# Mutating a nanobody against a GIY-YIG domain protein

The target was a bacterial GIY-YIG domain-containing protein, possibly a single domain of it. Its binding site combined a helix, neighboring strands and adjoining loops.

Target sequence: MKSWFVYLLKCSDNSLYCGVTKDIKSRLLKHNQGTASKYTRARLPVELAAVHENLSKSEAYKLEYWIKKMPADKKISTLENWKFS

Starting nanobody sequence: QLQLVESGGGLVQAGGSMRLSCAASGTISEYLMGWHRQAPGKQRELVAKIFLTFIKYDDSVKGRFTISRDNTKNTVYLQMNSLKVEDTAVYYCAAAENFSLPYAYWGQGTQVTVSS

Folding the sequences together gives this model.
């Protein structure tokens, strides 16, 4: 079942936050309400910068892991162009 | 309940440009809005989609097409440049309430024909 997303948020300080979810709209709302993470709550508002769609749960957590290790200037392009093999 | 009406289609020579418009009967600012197309004998396919500031394009149109919207006019646009014969299709505007939901609202489509 391929219902998972990996997403990047651009924060008010221009940093990037990476997360996983099954519902992009609901998760973005929770972040901007300050109820999703301490990191983004301190850096509101946040906006959606990139999404990788149609992932299994395991694929989503694997991709999140790799994205978090990437340099900031490579995170968006890596997320958008990622291919599982 | 949301109604979508496309306009701006027609005949254009290869290499040319065309801008499609999609007028909505209500507020679209929180919808995932998309342009889809269906060529003769093919399945309908996504061309571009927009949600807030997030935009995604099909690989076949990247660099040539630009989706945009004007929330004050409840209108979505598709600027099409460097048109190819392969872009010939009926173009549909669509709206979904979220990424994980199917597009619930569709326009009737506008024909784009690219001649060589």
């Amino acid at each position: 079942m391929k219902s998972w997303f990996v997403y990047l948020l651009k924060c008010s300080d221009n940093s990037l936050y990476c997360g996983v979810t099954k519902d992009i709209k609901s998760r973005l709302l929770k972040h901007n309400q300050g109820t999703a993470s301490k990191y983004t709550r301190a850096r509101l508002p946040v906006e959606l910068a990139a999404v990788h769609e149609n992932l299994s749960k395991s694929e989503a957590y694997k991709l999140e892991y790799w994205i978090k290790k990437m340099p900031a200037d490579k995170k968006i392009s890596t997320l958008e162009n990622w291919k599982f093999s | 309940q949301l109604q979508l009406v496309e306009s701006g289609g027609g005949l254009v020579q290869a290499g040319g440009s065309m801008r499609l418009s999609c007028a909505a009967s209500g507020t679209i600012s929180e919808y995932l809005m998309g342009w889809h197309r269906q060529a003769p004998g093919k399945q309908r396919e996504l061309v571009a989609k927009i949600f807030l500031t997030f935009i995604k394009y099909d690989d076949s149109v990247k660099g040539r097409f630009t989706i945009s919207r004007d929330n004050t006019k409840n209108t979505v646009y598709l600027q099409m440049n460097s048109l190819k014969v392969e872009d010939t299709a009926v173009y549909y505007c669509a709206a979904a309430e979220n990424f994980s939901l199917p597009y619930a609202y569709w326009g009737q489509g506008t024909q784009v024909t690219v001649s060589s």

Residues are numbered sequentially along each chain, not by an antibody convention. All structures and binding effects described here were computed, not measured.

In the starting model, the binder's CDR3 placed Phe99 against target Phe5, Ile24 and Leu48, while Asn98 hydrogen-bonded to target Asp23. From CDR2, Phe54 covered target strand residues Leu48, Ala50 and Val51, and Lys49 formed a salt bridge with target Glu53. On the target helix, Lys25 touched binder Phe51 and Asn98 and shared backbone hydrogen bonds with binder Glu30 and Glu97. This design served as the first lead.

## Candidate 1: phenylalanine 99 to leucine

Mutating phenylalanine 99 to leucine gave far worse predicted binding than the current lead. The ring had rested against target Phe5, Ile24 and Leu48, and the variant had no reliable pose. Leucine may have been too small for this hydrophobic patch.

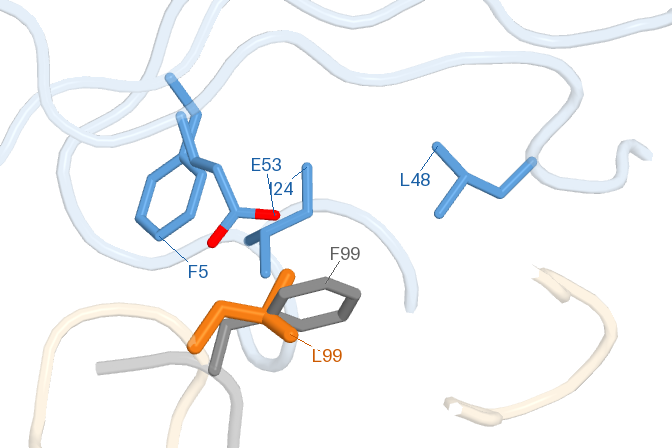
Phenylalanine 99 to leucine near target Phe5, Ile24 and Leu48, with the old side chain gray, the new one orange and target residues blue. Throughout, dashed lines are the polar contacts of just the one model drawn; the text goes by what most predictions agree on, which may be fewer bonds.

## Candidate 2: glutamate 97 to aspartate, asparagine 98 to leucine

Against the current lead, changing glutamate 97 to aspartate and asparagine 98 to leucine lost heavily on predicted affinity. No dependable pose emerged. Leucine's side chain could not replace the hydrogen bond to target Asp23, but the shorter residue 97 may also have mattered.

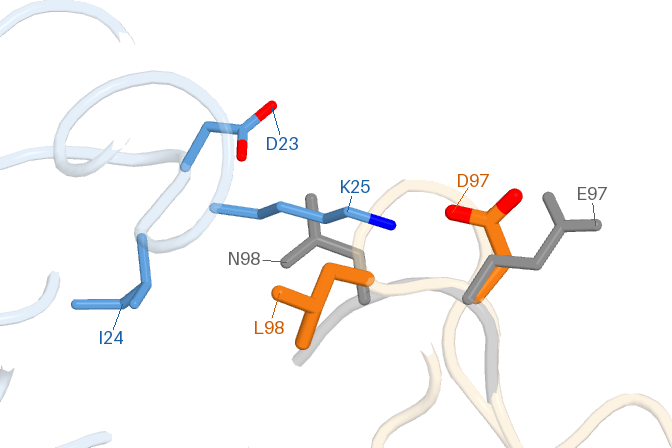
Glutamate 97 to aspartate and asparagine 98 to leucine, overlaid on the earlier pose beside target Asp23, Ile24 and Lys25.

## Candidate 3: phenylalanines 54 and 99 to tyrosine

With phenylalanines 54 and 99 both changed to tyrosine, modelled affinity was about level with the current lead, which was kept. Binder Tyr54 added target Ala49 to its contacts. Binder Tyr99 traded target Leu48 for Val51 and Glu53, hydrogen-bonding to the latter. Elsewhere, binder Ser100 engaged target Phe5 and Ile24, and binder Glu30 switched to a salt bridge with target Lys25. The added contacts brought no net benefit.

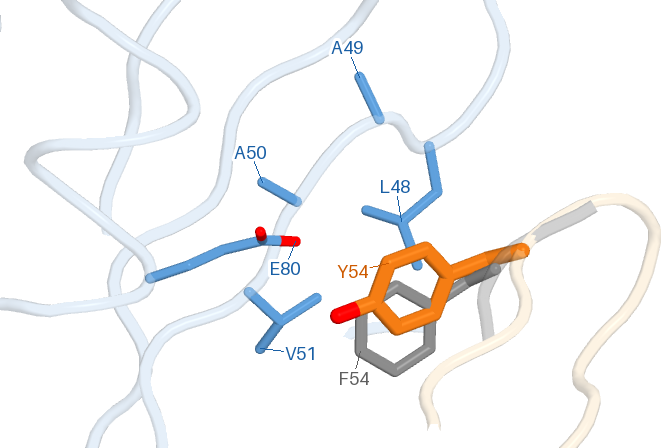
Phenylalanine 54 to tyrosine beside target Leu48, Ala49, Ala50 and Val51.

## Candidate 4: phenylalanine 99 to isoleucine

The phenylalanine 99 to isoleucine variant was predicted to be a far weaker binder than the current lead. It could not be placed with confidence, suggesting that hydrophobicity alone did not satisfy the patch around target Phe5.

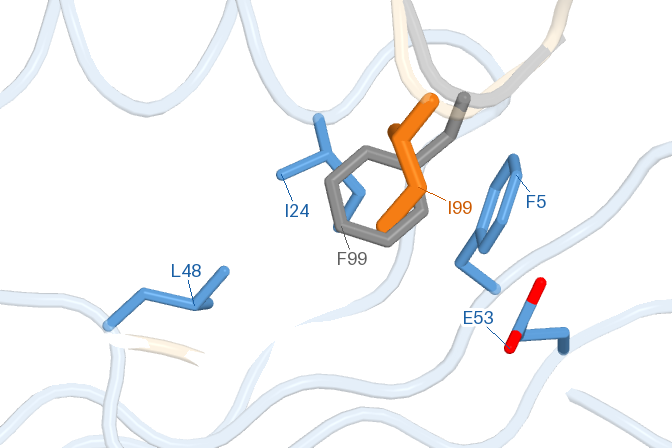
Phenylalanine 99 to isoleucine beside target Phe5, Ile24 and Leu48.

## Candidate 5: serine 100 to glutamine

Mutating serine 100 to glutamine gave the variant the advantage in predicted binding, and it became the current lead. This CDR3 serine had only grazed target Phe5 and Lys22. Glutamine lay against target Phe5 and Asp23 and hydrogen-bonded to the aspartate, so its longer reach probably helped.

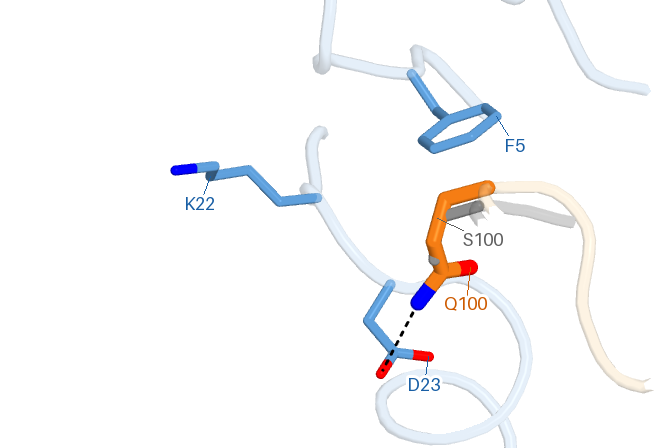
Serine 100 to glutamine beside target Phe5, Lys22 and Asp23.

## Candidate 6: glutamate 30 to asparagine, phenylalanine 99 to tyrosine

Changing glutamate 30 to asparagine and phenylalanine 99 to tyrosine made computed binding much weaker than the current lead's. The pose was uncertain. Tyr99 had been tolerated in candidate 3, casting suspicion on the CDR1 mutation beside target Lys25, although that was never tested alone.

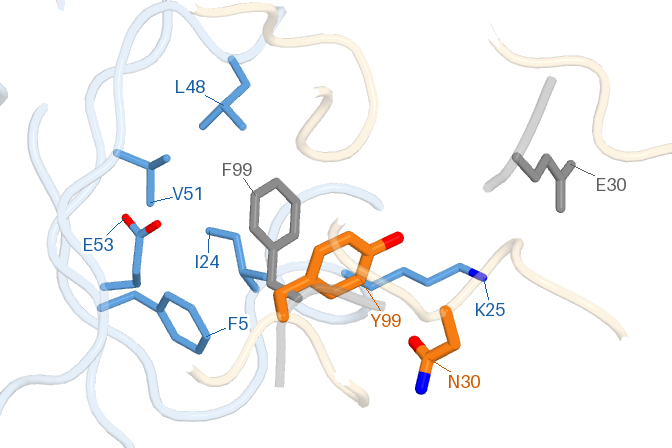
Glutamate 30 to asparagine and phenylalanine 99 to tyrosine with target Phe5, Ile24, Lys25 and Leu48.

## Candidate 7: phenylalanine 99 to leucine

Phenylalanine 99 to leucine, now alongside Gln100, was predicted to bind far worse than the current lead. Again there was no trustworthy pose, so the glutamine apparently could not compensate for the missing ring.

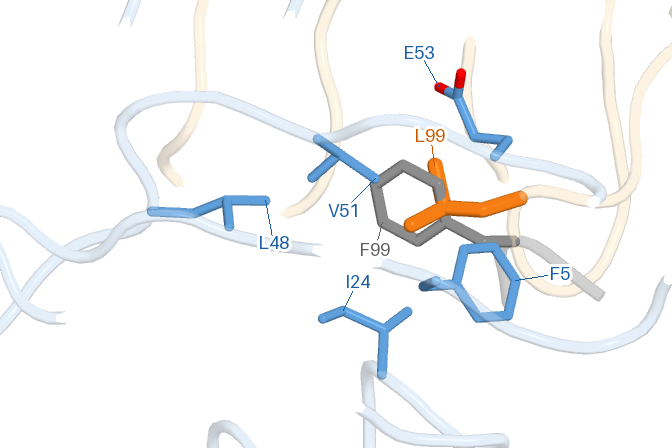
Phenylalanine 99 to leucine among target Phe5, Ile24, Leu48 and Val51.

## Candidate 8: phenylalanine 54 to tyrosine

Against the current lead, phenylalanine 54 to tyrosine lost on predicted affinity. The ring exchanged target Val51 for Ala49, while binder Phe99 picked up target Val51 and Glu53. Binder Gln100 lost its hydrogen bond to target Asp23, a possible source of the decline.

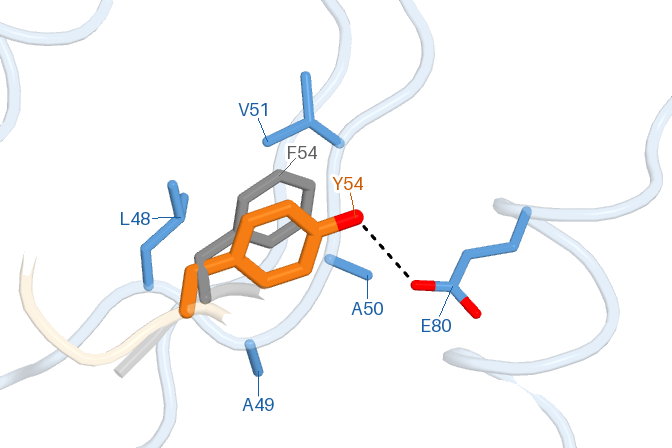
Phenylalanine 54 to tyrosine near target Leu48, Ala49, Ala50 and Val51.

## Candidate 9: asparagine 98 to histidine

With asparagine 98 changed to histidine, expected affinity fell far below the current lead's. No reliable pose was found. The bulkier ring may have fitted poorly where asparagine had bonded to target Asp23 and leaned on Lys25.

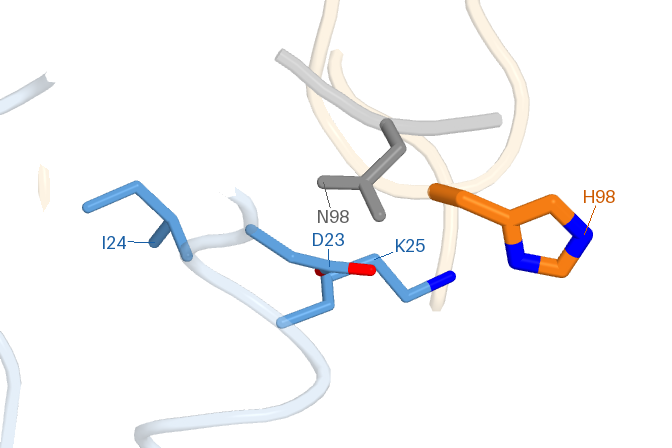
Asparagine 98 to histidine, overlaid on the earlier pose beside target Asp23, Ile24 and Lys25.

## Candidate 10: phenylalanine 54 to tyrosine, glutamine 100 to glycine

The variant combining phenylalanine 54 to tyrosine with glutamine 100 to glycine was a stronger predicted binder and became the current lead. Binder Tyr54 kept target Leu48, Ala50 and Val51, and binder Phe99 also reached Val51. Gly100 gave up the bond to target Asp23 and merely brushed Phe5. Only this glycine distinguished the design from candidate 8, so it helped in the presence of Tyr54, perhaps by letting CDR3 settle differently.

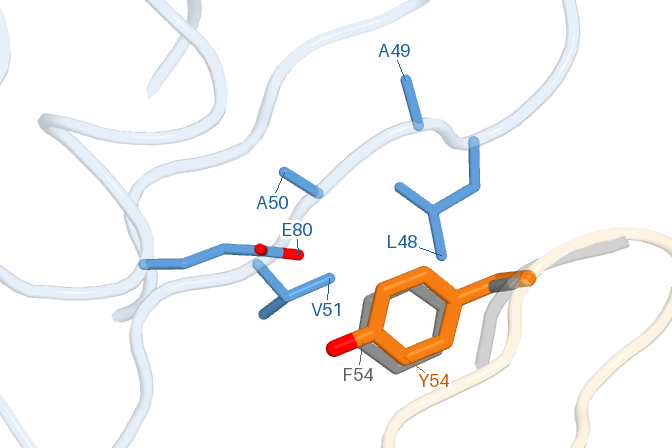
Phenylalanine 54 to tyrosine with target Leu48, Ala49, Ala50 and Val51.

## Candidate 11: phenylalanine 51 to glutamate

Mutating phenylalanine 51 to glutamate left the current lead with a large advantage in predicted binding. Although an acid might have paired with target Lys25, no convincing pose resulted. The ring's value probably lay in covering the lysine's hydrocarbon stem.

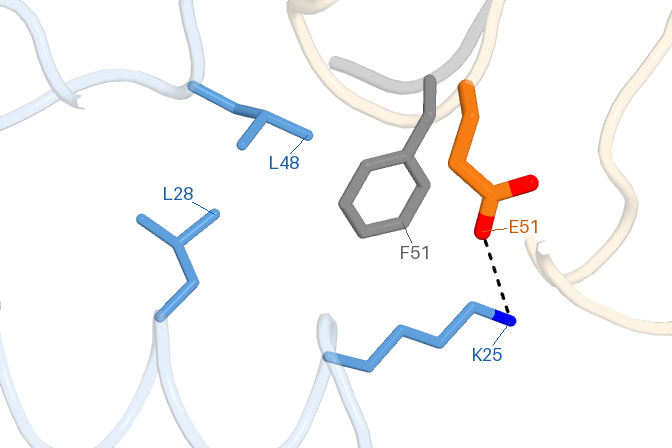
Phenylalanine 51 to glutamate beside target Lys25, Leu28 and Leu48.

## Candidate 12: threonine 53 to lysine, asparagine 98 to glutamate

Changing threonine 53 to lysine and asparagine 98 to glutamate made modelled binding far weaker than the current lead's. In CDR2, Lys53 replaced a hydrogen bond to target Glu47 with a salt bridge. Binder Glu98 lost the hydrogen bonds to target Asp23 and the Lys25 backbone, and put negative charge beside that aspartate. These costs plausibly outweighed the salt bridge, though the mutations were not separated.

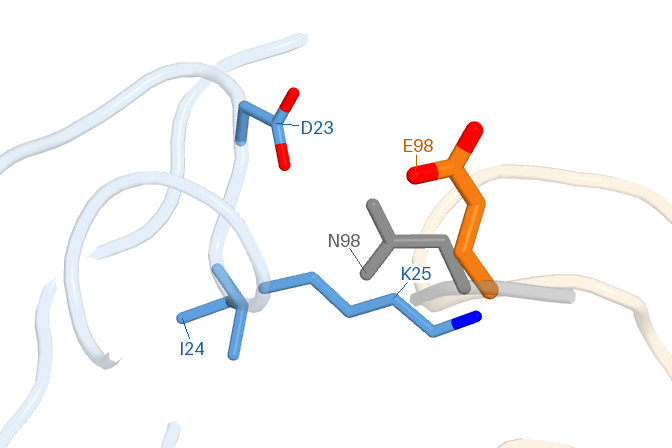
Asparagine 98 to glutamate beside target Asp23, Ile24 and Lys25.

## Candidate 13: phenylalanine 51 to glutamine, phenylalanine 99 to tyrosine

Phenylalanine 51 to glutamine with phenylalanine 99 to tyrosine gave far worse predicted binding than the current lead. The complex could not be modelled reliably. Lost ring packing on target Lys25 would agree with candidate 11, but binder Tyr99 may have contributed.

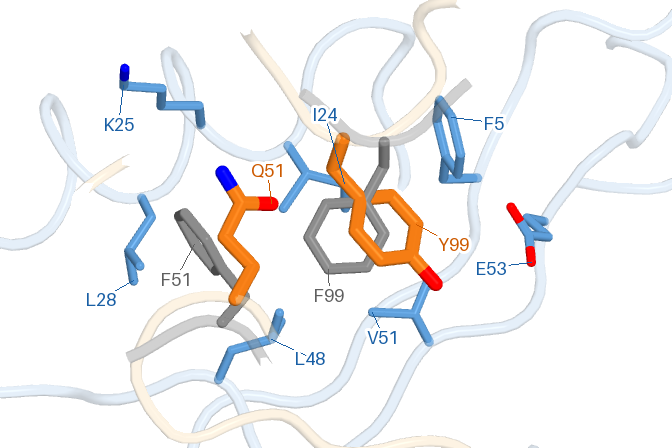
Phenylalanine 51 to glutamine and phenylalanine 99 to tyrosine with target Phe5, Ile24, Lys25 and Leu28.

## Candidate 14: tyrosine 54 to methionine

Against the current lead, tyrosine 54 to methionine lost badly on computed affinity. Its placement was uncertain. A flexible chain presumably covered target Leu48, Ala50 and Val51 less well than a flat ring.

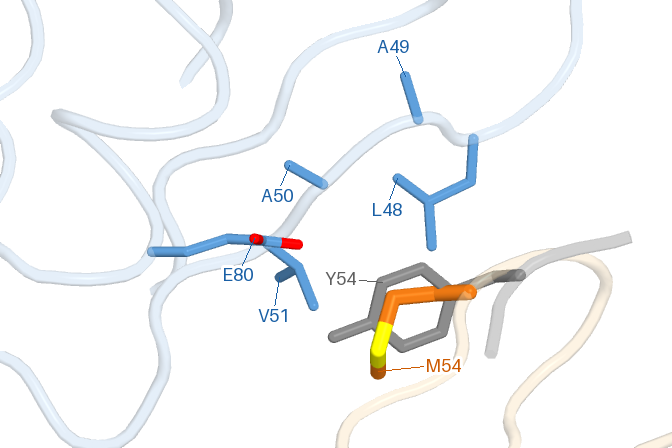
Tyrosine 54 to methionine beside target Leu48, Ala49, Ala50 and Val51.

## Candidate 15: leucine 52 to glycine

Mutating leucine 52 to glycine raised predicted affinity, and the variant became the current lead. This CDR2 leucine had only skimmed target Leu28, and glycine made no lasting contact. The contacts did not explain the gain.

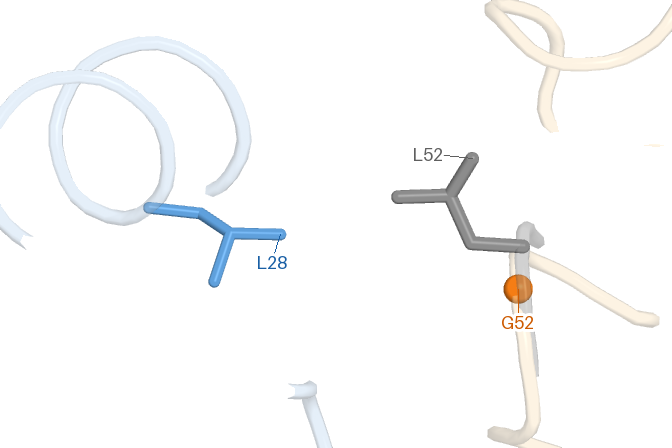
Leucine 52 to glycine beside target Leu28.

## Candidate 16: serine 29 to alanine, phenylalanine 99 to leucine

The variant combining serine 29 to alanine with phenylalanine 99 to leucine was a much weaker predicted binder than the current lead. Residue 29, in CDR1, had no stable target contact in either form. Binder Leu99 kept target Phe5 and Ile24 but exchanged Leu48 for Val51 and Glu53. Earlier results made the lost ring the likelier cause.

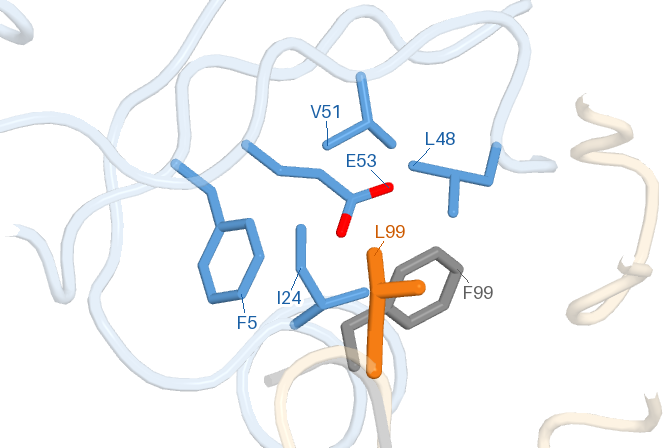
Phenylalanine 99 to leucine with target Phe5, Ile24, Leu48, Val51 and Glu53.

## Candidate 17: tyrosine 54 to phenylalanine, glycine 100 to serine

Changing tyrosine 54 to phenylalanine and glycine 100 to serine left the current lead far ahead in predicted binding. The ring kept its partners, and serine lightly touched target Phe5 and Lys22. However, binder Asn98 lost its hydrogen bond to the backbone of target Lys25. CDR3 may have shifted, but neither mutation could be blamed alone.

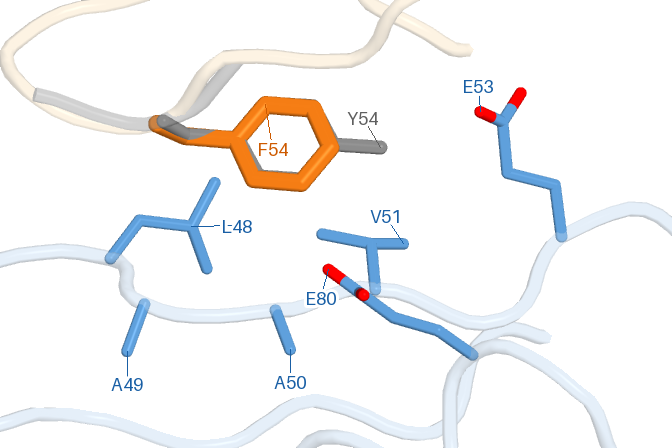
Tyrosine 54 to phenylalanine beside target Leu48, Ala49, Ala50 and Val51.

## Candidate 18: phenylalanine 99 to leucine

Phenylalanine 99 to leucine alone made expected binding far weaker than the current lead's. Leucine again left target Leu48 for Val51 and Glu53, and binder Tyr54 lost target Ala50. New contacts from binder Phe51 to target Ile24, and from binder Tyr54 to target Glu53, evidently did not compensate. The large loss therefore did not require the alanine of candidate 16.

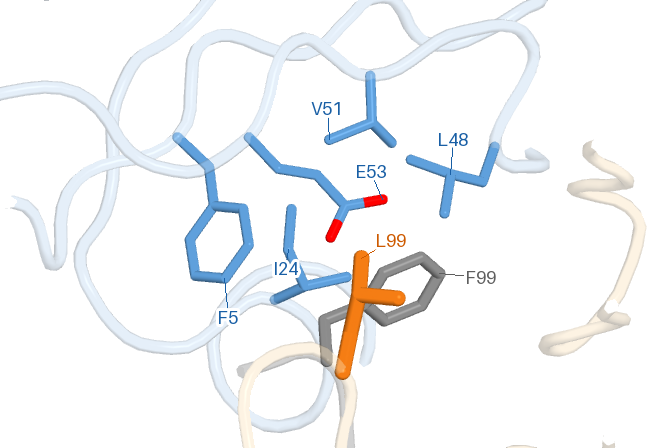
Phenylalanine 99 to leucine near target Phe5, Ile24, Leu48, Val51 and Glu53.

## The design with Gly52, Tyr54 and Gly100

Candidate 15 was the best overall, with far better predicted binding than the start. It carried leucine 52 to glycine, phenylalanine 54 to tyrosine and serine 100 to glycine, and its interface was modelled with confidence.

Final sequence: QLQLVESGGGLVQAGGSMRLSCAASGTISEYLMGWHRQAPGKQRELVAKIFGTYIKYDDSVKGRFTISRDNTKNTVYLQMNSLKVEDTAVYYCAAAENFGLPYAYWGQGTQVTVSS

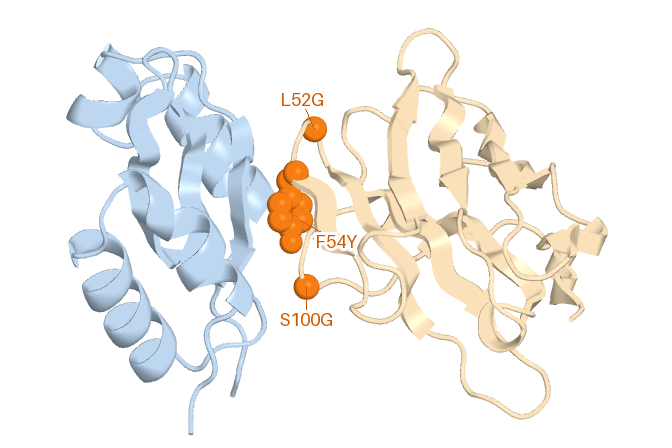
The final complex, with the target pale blue, the binder pale orange and side chains that differ from the start as orange spheres.

## What this target wants from a binder

The predictions favored aromatic side chains at binder positions 51, 54 and 99: phenylalanine 51 against target Lys25, a ring at 54 over target Leu48, Ala50 and Val51, and phenylalanine 99 on target Phe5, Ile24 and Leu48. They also favored a small neutral amide at binder position 98, bonding to target Asp23 and the Lys25 backbone. Binder Glu30, Lys49, Thr53 and Glu97 supplied further polar contacts, though none was tested alone.

Glycine was preferred at binder positions 52 and 100 despite making little contact, and Tyr54 was favored only together with Gly100. The predictions argued against aliphatic residues at 99, methionine at 54, polar replacements at 51, and bulkier or acidic residues at 98.